Q: The target is the TnpV protein from Agathobacter rectalis: MRELMDKGQVMTTEELKVIKMPKEEAMAYLEVEEPIKSMTRETIIEKTGLYGRRMMDYLEENQRDKMVFRMSRGLLLPEVEKRVKEAKDLMISLEKKYLKEHLNSQMDYLTTVKIRNQARMTAEEIAMNQIIYQPL

The starting nanobody, numbered sequentially along its chain: QVQLVESGGGLVRPGGSLRLSCAASGSDFDFYAMGWYRQAPGKQRELVARISSAGYTNYADSVKGRFTISRDNAKNAVYLQMNSLKPEDTAVYYCNAELYAGGYRSYWGQGTQVTVSS

Predicted structure:
Amino acid sequence: MRELMDKGQVMTTEELKVIKMPKEEAMAYLEVEEPIKSMTRETIIEKTGLYGRRMMDYLEENQRDKMVFRMSRGLLLPEVEKRVKEAKDLMISLEKKYLKEHLNSQMDYLTTVKIRNQARMTAEEIAMNQIIYQPL
Amino acid sequence: QVQLVESGGGLVRPGGSLRLSCAASGSDFDFYAMGWYRQAPGKQRELVARISSAGYTNYADSVKGRFTISRDNAKNAVYLQMNSLKPEDTAVYYCNAELYAGGYRSYWGQGTQVTVSS
């Protein structure tokens, strides 16, 4: 049974064998199923940066089992890469729109700096919540 | 404040198609993520489709390949094209607008009934 579901109990027979093995046998058994490097948390964060880390943290808190399953199958990295790209593109678009709506040529320099900072912060907050902090 | 009004629901046979529309009023529509949710009797409301302010989409697994969400920011409108409809798609469909900027804001329409039956 693939789902850690009990047939009246909590674990499959194969899972019980792994738990009860001597350490040396368990290590050999586990080594047969080595994870692909591109599927580790470290590799995903290395390739996708801060927003990938934020997405991974969100998924671990809210969908740990689904995240782990997809990561072990090599399916998670492409999804994280896609969302990080989409978030960055959205941030660029929203920042430009915010500036178009809030800047004018009669503002002094310090006011302009404040508006640019607010545009970046607002765009990031929107993109994180619209794209990164979302279930799989 | 955003007000949302859904339309386009109705009765359709299995395999048929329906197009839902959501008209939004209020400012800053361009910054909102928009979505369609559905609720069948006795069940929890579930996400069907979402579309970011820039047009990036996300779908529930049960509707991928059959439903398409789109938005027209010039008209302040969101659409859900529903093809290959099944009896299990029967539900009240709700339009949602969501923004997280200096706080969370979420607005819902009144819903439109979709019934898929022989």

A: All structures and binding effects here are inferred by computation, not observed.

Q: The first mutant carries Tyr32Asp in CDR1, Ser52Leu in CDR2 and Gly102Tyr in CDR3. What happens?

A: Tyr32 and Ser52 only graze the target's Gln130, while Gly102's backbone hydrogen-bonds to the target's Glu125. The result is a large predicted loss, with no reliable pose. Glycine allows backbone shapes that tyrosine resists, so the loop may be strained, but any of these mutations could be responsible.

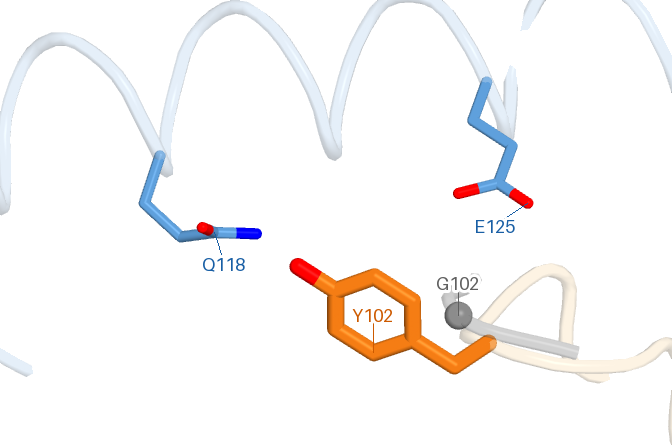
Gly102Tyr on the earlier pose near the target's Gln118 and Glu125, with old side chains gray, new ones orange and target residues blue. Here and below, any dashes link polar atoms that lie close in one sampled model; only those that persist from model to model count as bonds in the text.

Q: What about Ser52Thr with Ser53Val, both in CDR2?

A: Ser52 brushes the target's Gln130, and Ser53 hydrogen-bonds to it through both backbone and side chain. This pair is predicted to impair binding, and its placement is uncertain. Valine lacks serine's hydroxyl, and both replacements branch near the backbone, which may crowd the loop.

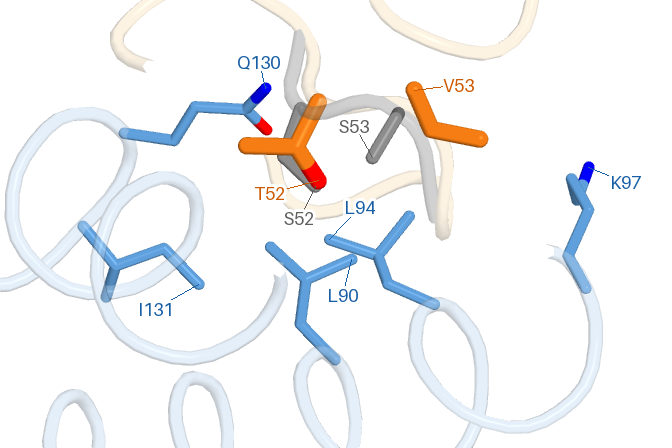
Ser52Thr and Ser53Val on the earlier pose, with the target's Gln130 and Ile131.

Q: And Phe31Leu in CDR1, with Leu99Met and Tyr100Leu in CDR3?

A: Phe31 lies against the target's Leu94, Lys97, Glu101 and Ile126, and its backbone bonds to Gln130. Leu99 touches the target's Ile126, and Tyr100 its Asn129. By the model, the mutant is much less likely to bind, and no dependable pose emerges. Leucine may cover that patch less well than a flat ring, though its effect is not isolated.

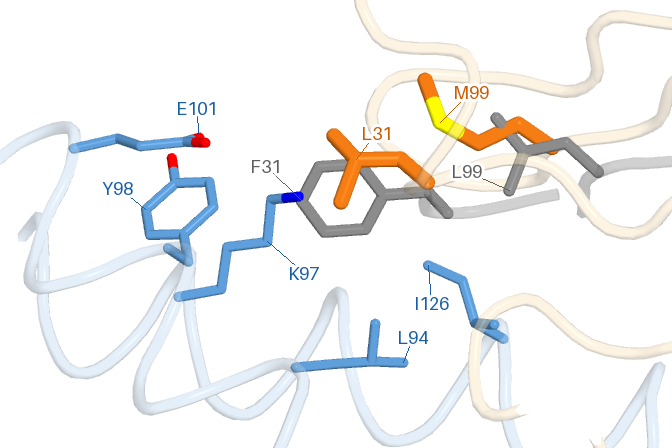
Phe31Leu and Leu99Met, with the target's Leu94, Lys97 and Ile126.

Q: How does Ala33Val in CDR1 fare with Ser52Leu?

A: Ala33 rests on the target's Gln130, which Ser52 just reaches. A loss is predicted, and the binder has no clear placement. Larger, purely hydrophobic side chains may be poor neighbors for glutamine's polar amide. The starting design remains the running best.

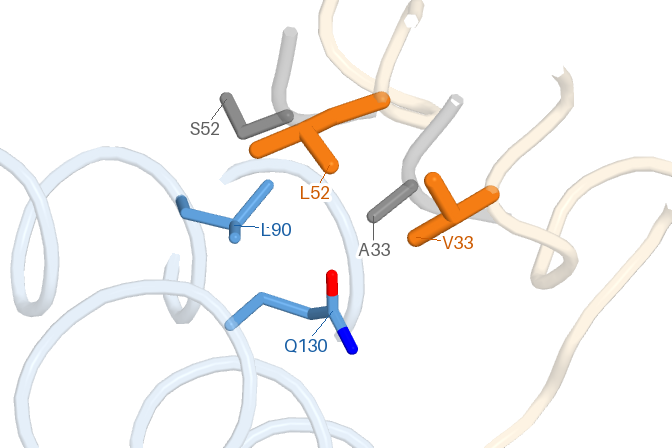
Ala33Val and Ser52Leu, with the target's Leu90 and Gln130.

Q: What follows from Phe31Tyr with Ala101Arg in CDR3?

A: Phe31 covers the patch around the target's Leu94, and Ala101 touches the target's Ile126. This is a predicted gain, and the mutant becomes the running best. Tyr31 keeps the packing on Leu94, Lys97 and Ile126 and the backbone bond to Gln130, and adds a hydrogen bond to the target's Glu101. Arg101 reaches the target's Thr122. A ring with a polar tip plausibly suits a hydrophobic patch with a charged rim, but either mutation could supply the gain.

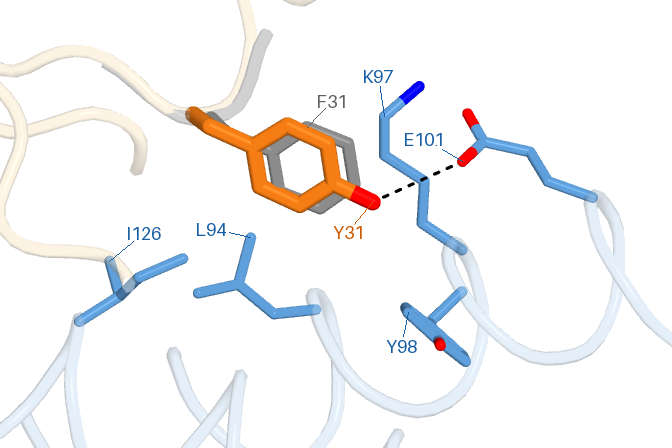
Phe31Tyr among the target's Leu94, Lys97, Glu101 and Ile126.

Q: What do Tyr31Thr and Tyr32Ser do alongside Arg50His in CDR2?

A: Tyr31 makes the contacts just described, Tyr32 skims the target's Gln130, and Arg50 hydrogen-bonds to that glutamine's backbone. They are predicted to impair binding severely, leaving no trustworthy pose. Every replacement is shorter, so lost packing and lost reach are both plausible causes.

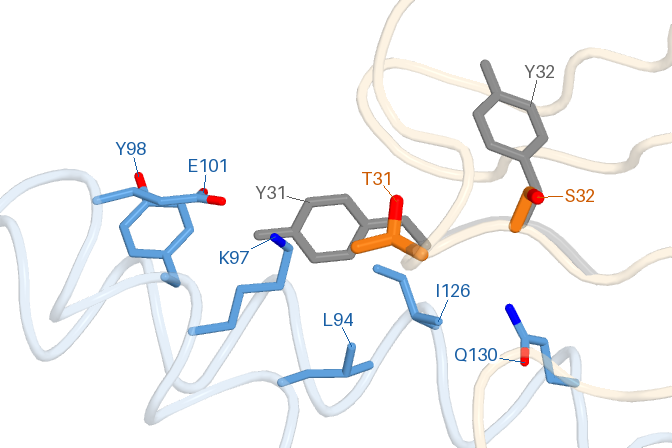
Tyr31Thr and Tyr32Ser on the earlier pose, with the target's Leu94, Lys97 and Gln130.

Q: How about Tyr31Phe with Gly102Tyr?

A: Tyr31's hydroxyl bonds to the target's Glu101, and Gly102's backbone to the target's Glu125. The predicted loss is large, and the pose is unresolved. Phenylalanine cannot make the hydroxyl's bond, but the starting design has a defined pose with Phe31, so Tyr102 may be the more disruptive mutation.

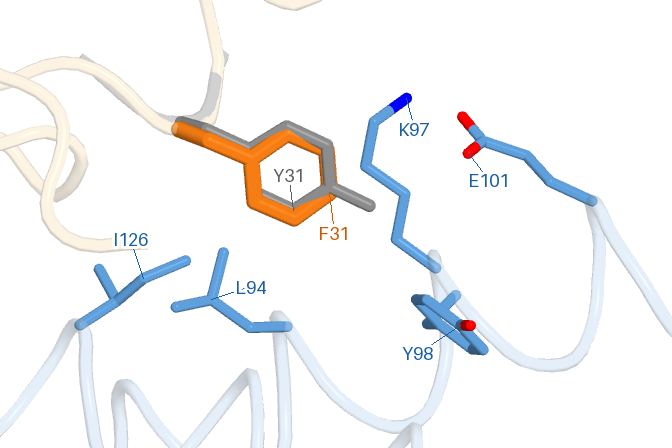
Tyr31Phe beside the target's Leu94, Lys97 and Glu101.

Q: And Tyr31Lys with Tyr32Trp?

A: Tyr31 packs on the target's Leu94, Lys97 and Ile126, whereas Tyr32 hardly meets the target. The model makes this mutant far less likely to bind and cannot place it reliably. Lysine would give up the ring and bring positive charge near the target's Lys97, while tryptophan might crowd CDR1.

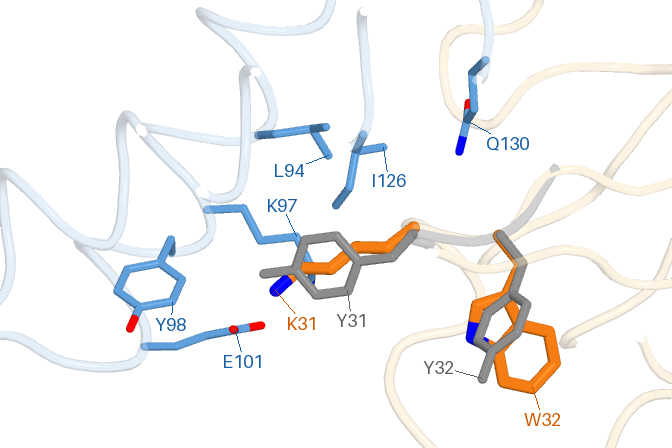
Tyr31Lys and Tyr32Trp on the earlier pose, with the target's Lys97, Ile126 and Gln130.

Q: What comes of Arg50Leu with Tyr100Phe?

A: Arg50 bonds to the backbone of the target's Gln130, and Tyr100 leans on the target's Asn129. A large loss is predicted, without a settled pose. Both mutations remove polar groups, which may be costly beside this polar stretch of helix.

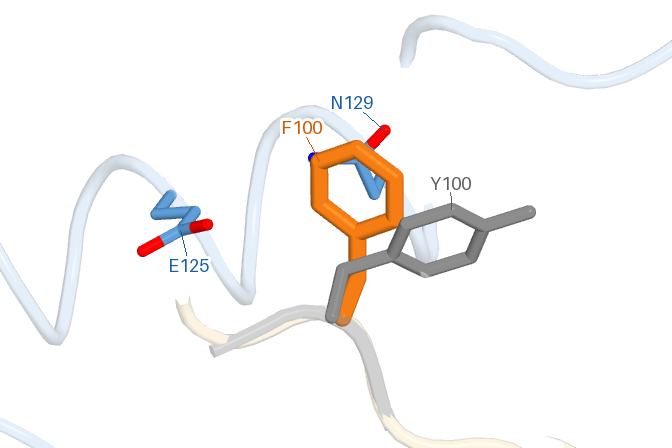
Tyr100Phe on the earlier pose, near the target's Glu125 and Asn129.

Q: What is the effect of Tyr100Arg, Arg101Ala and Ser106Glu, all in CDR3?

A: Tyr100 touches the target's Asn129 and Arg101 its Thr122, while Ser106 has no lasting contact. They are predicted to improve binding, giving a new running best. Arg100 still lies on Asn129, Ala101 returns to the target's Ile126, and Glu106 makes no stable contact.

The pose also shifts. The salt bridge to the target's Lys97 passes from the binder's Asp30 to Asp28, and Asp30 stops packing there. Ser52 now packs on the target's Gln130 and bonds to its backbone, while Tyr31 loses its bond to the target's Glu101. The gain may come from this reseating, and evidently needs neither that bond nor Arg101.

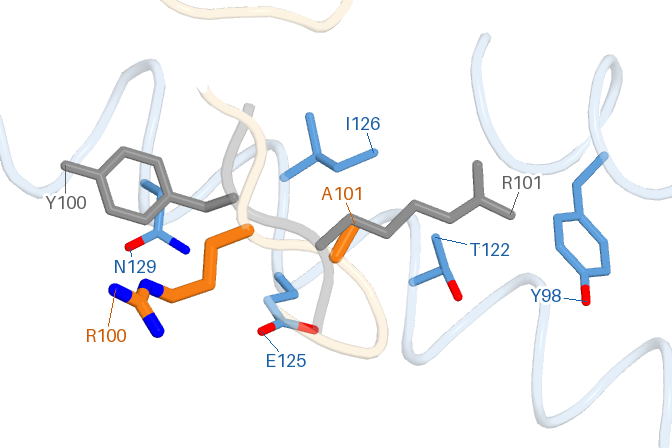
Tyr100Arg and Arg101Ala, with the target's Thr122, Ile126 and Asn129.

Q: Staying in CDR3, what about Glu98Asp, Arg100Tyr and Gly102Ile?

A: Glu98 grazes the target's Gln130, Arg100 rests on its Asn129, and Gly102's backbone bonds to its Glu125. Binding is predicted to be strongly impaired, with no credible pose. Branched isoleucine may restrict the loop where glycine lets it bend, though losing Arg100 or shortening Glu98 could also matter.

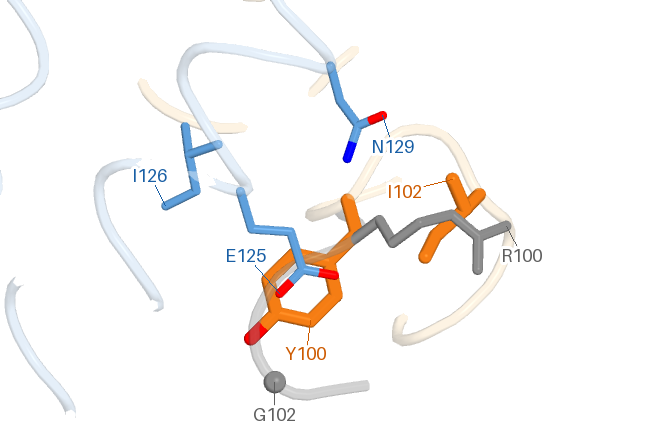
Arg100Tyr and Gly102Ile on the earlier pose, with the target's Glu125 and Asn129.

Q: How do Ala33Lys and Ser52Asp fare?

A: Ala33 now only brushes the target's Gln130. Ser52 bonds to that residue's backbone and packs on it and on the target's Gln134. This mutant is much less likely to bind, by the model, and its position is unclear. Charged groups may fit poorly so close to Gln130, since burying them sheds favorable contacts with water.

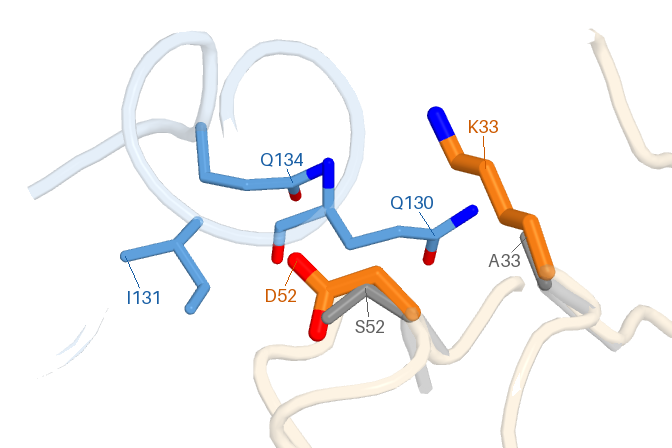
Ala33Lys and Ser52Asp on the earlier pose, with the target's Gln130 and Gln134.

Q: And Asp30Glu with Ala33Thr, both in CDR1?

A: Asp30 has no persistent contact in this pose, and Ala33 is at the edge of the target's Gln130. The pair brings a predicted gain and is carried forward as the running best. Thr33 hydrogen-bonds to Gln130, while Glu30 just reaches the target's Lys97. Threonine is about valine's size but offers the amide a hydroxyl, a plausible explanation although neither mutation is tested alone.

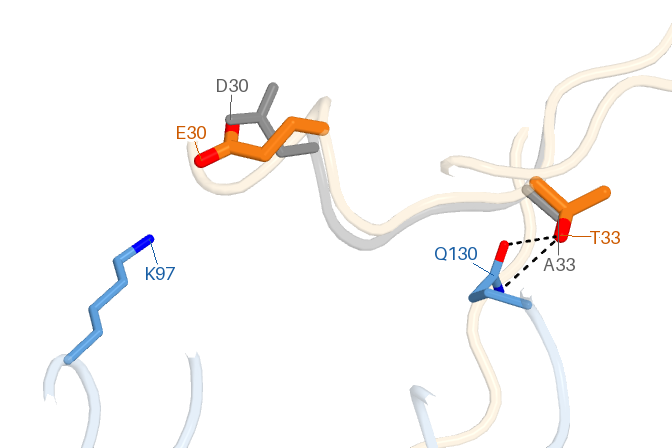
Asp30Glu and Ala33Thr, with the target's Lys97 and Gln130.

Q: What happens with Tyr104Leu and Arg105Leu in CDR3?

A: Neither original residue contacts the target consistently. The mutations are predicted to impair binding. The leucines make no steady contact either, and the binder's Asn58 loses its packing on the target's Pro135. Local contacts do not explain this, so the effect may be indirect, through loop shape.

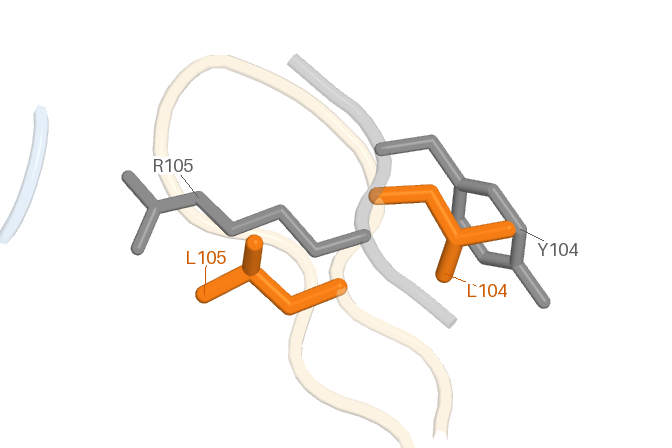
Tyr104Leu and Arg105Leu, with no target residue close enough to draw.

Q: What about Tyr56Arg in CDR2, with Leu99Phe and Arg100Lys?

A: Tyr56 hydrogen-bonds to the target's Lys82 and Glu86 and packs on its Arg83, Ile131 and Gln134. Leu99 sits on the target's Ile126, and Arg100 on its Asn129. The predicted loss is large, and no pose is convincing. Arg56 would replace a well-connected ring with positive charge near Lys82 and Arg83, though the CDR3 mutations may share the blame.

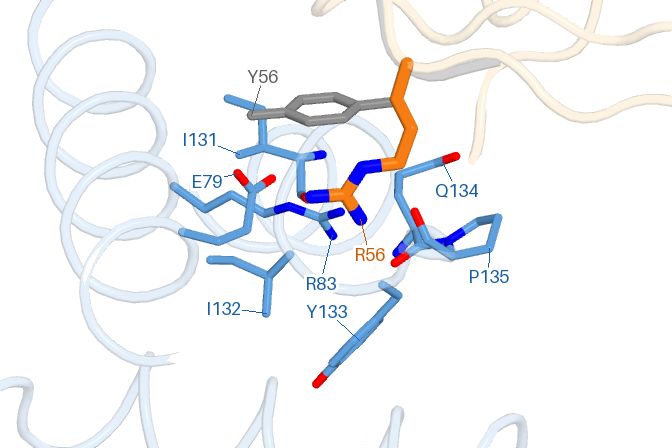
Tyr56Arg on the earlier pose, with the target's Arg83, Ile131 and Gln134.

Q: How do Glu30Asp, Tyr31Phe and Arg100Tyr do together?

A: Glu30 skims the target's Lys97. Tyr31 packs on the target's Leu90, Leu94 and Lys97, with its backbone bonded to Gln130, and Arg100 touches the target's Asn129. Restoring these starting residues makes binding far less likely, by the model. Asp30 loses contact, Phe31 trades Leu90 for Ile126 while keeping the rest, and Tyr100 touches Glu125 as well as Asn129. These modest differences hardly explain the size of the loss. Arginine may suit the vicinity of acidic Glu125 better, but that is not isolated.

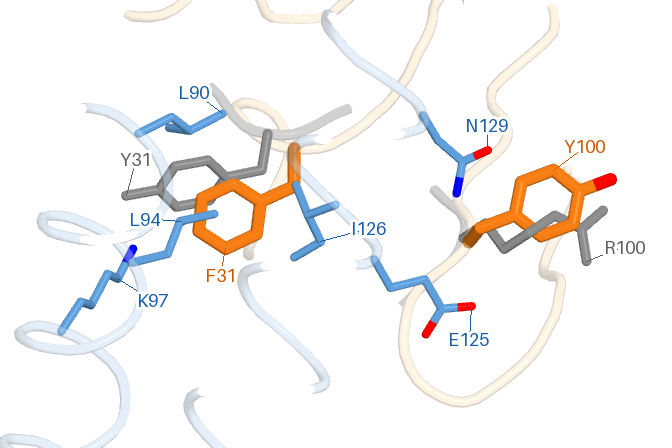
Tyr31Phe and Arg100Tyr, with the target's Leu90, Leu94, Glu125 and Asn129.

Q: And Arg50Ser with Glu98His and Gly102His?

A: Arg50 now only grazes the target's Gln134, Glu98 has no stable contact, and Gly102's backbone bonds to the target's Glu125. A large predicted loss follows. Ser50 and His98 make no lasting contact, while His102 keeps the backbone bond and both packs on and hydrogen-bonds to the target's Thr122. Added contacts thus guarantee nothing. Histidine may strain the loop, or Arg50 and Glu98 may support the binder's own shape.

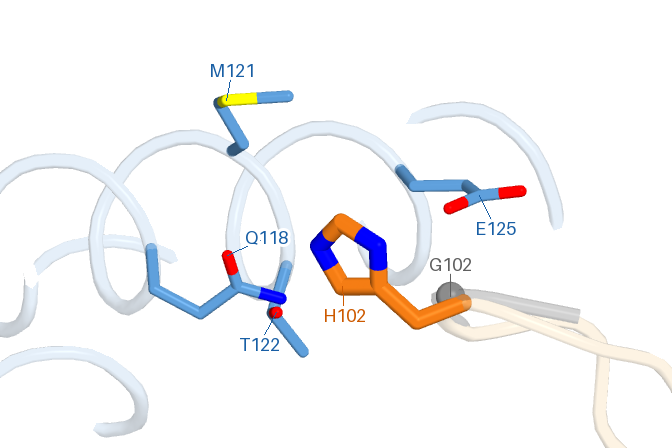
Gly102His, with the target's Thr122 and Glu125.

Q: Which design is best overall?

A: It is the one carrying Asp30Glu, Phe31Tyr, Ala33Thr, Tyr100Arg and Ser106Glu. It shows a large predicted gain over the start, with moderate confidence in its interface.

Its sequence is: QVQLVESGGGLVRPGGSLRLSCAASGSDFEYYTMGWYRQAPGKQRELVARISSAGYTNYADSVKGRFTISRDNAKNAVYLQMNSLKPEDTAVYYCNAELRAGGYREYWGQGTQVTVSS

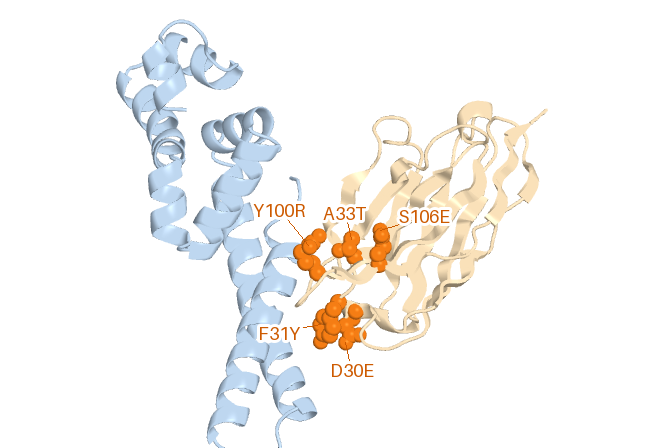
The final complex, with the target pale blue, the binder pale orange and side chains that differ from the start as orange spheres.

Q: What does this target want from a binder?

A: The predictions favor small hydroxyl-bearing side chains around the target's Gln130, supplied by Thr33, Ser52 and Ser53. They favor tyrosine on either side: Tyr31 on the target's Leu90, Leu94 and Lys97, and Tyr56 reaching its Lys82, Arg83, Glu86, Ile131 and Gln134. Acidic Asp28 pairs with the target's Lys97, while Ala54 and Asn58 touch its Ile131 and Pro135. In CDR3, they favor hydrophobic Leu99 and Ala101 on the target's Ile126, Arg100 on its Asn129, and Gly102 with its backbone bonded to Glu125.

Since every mutant combines mutations, the cautions are tentative. The predictions disfavor hydrophobic or charged replacements at binder positions 33 and 52, valine at 53, losing the ring at 31 or 56, bulk at 102, and replacing Tyr32, Arg50 or Glu98, or Tyr104 and Arg105 together, however little they touch the target.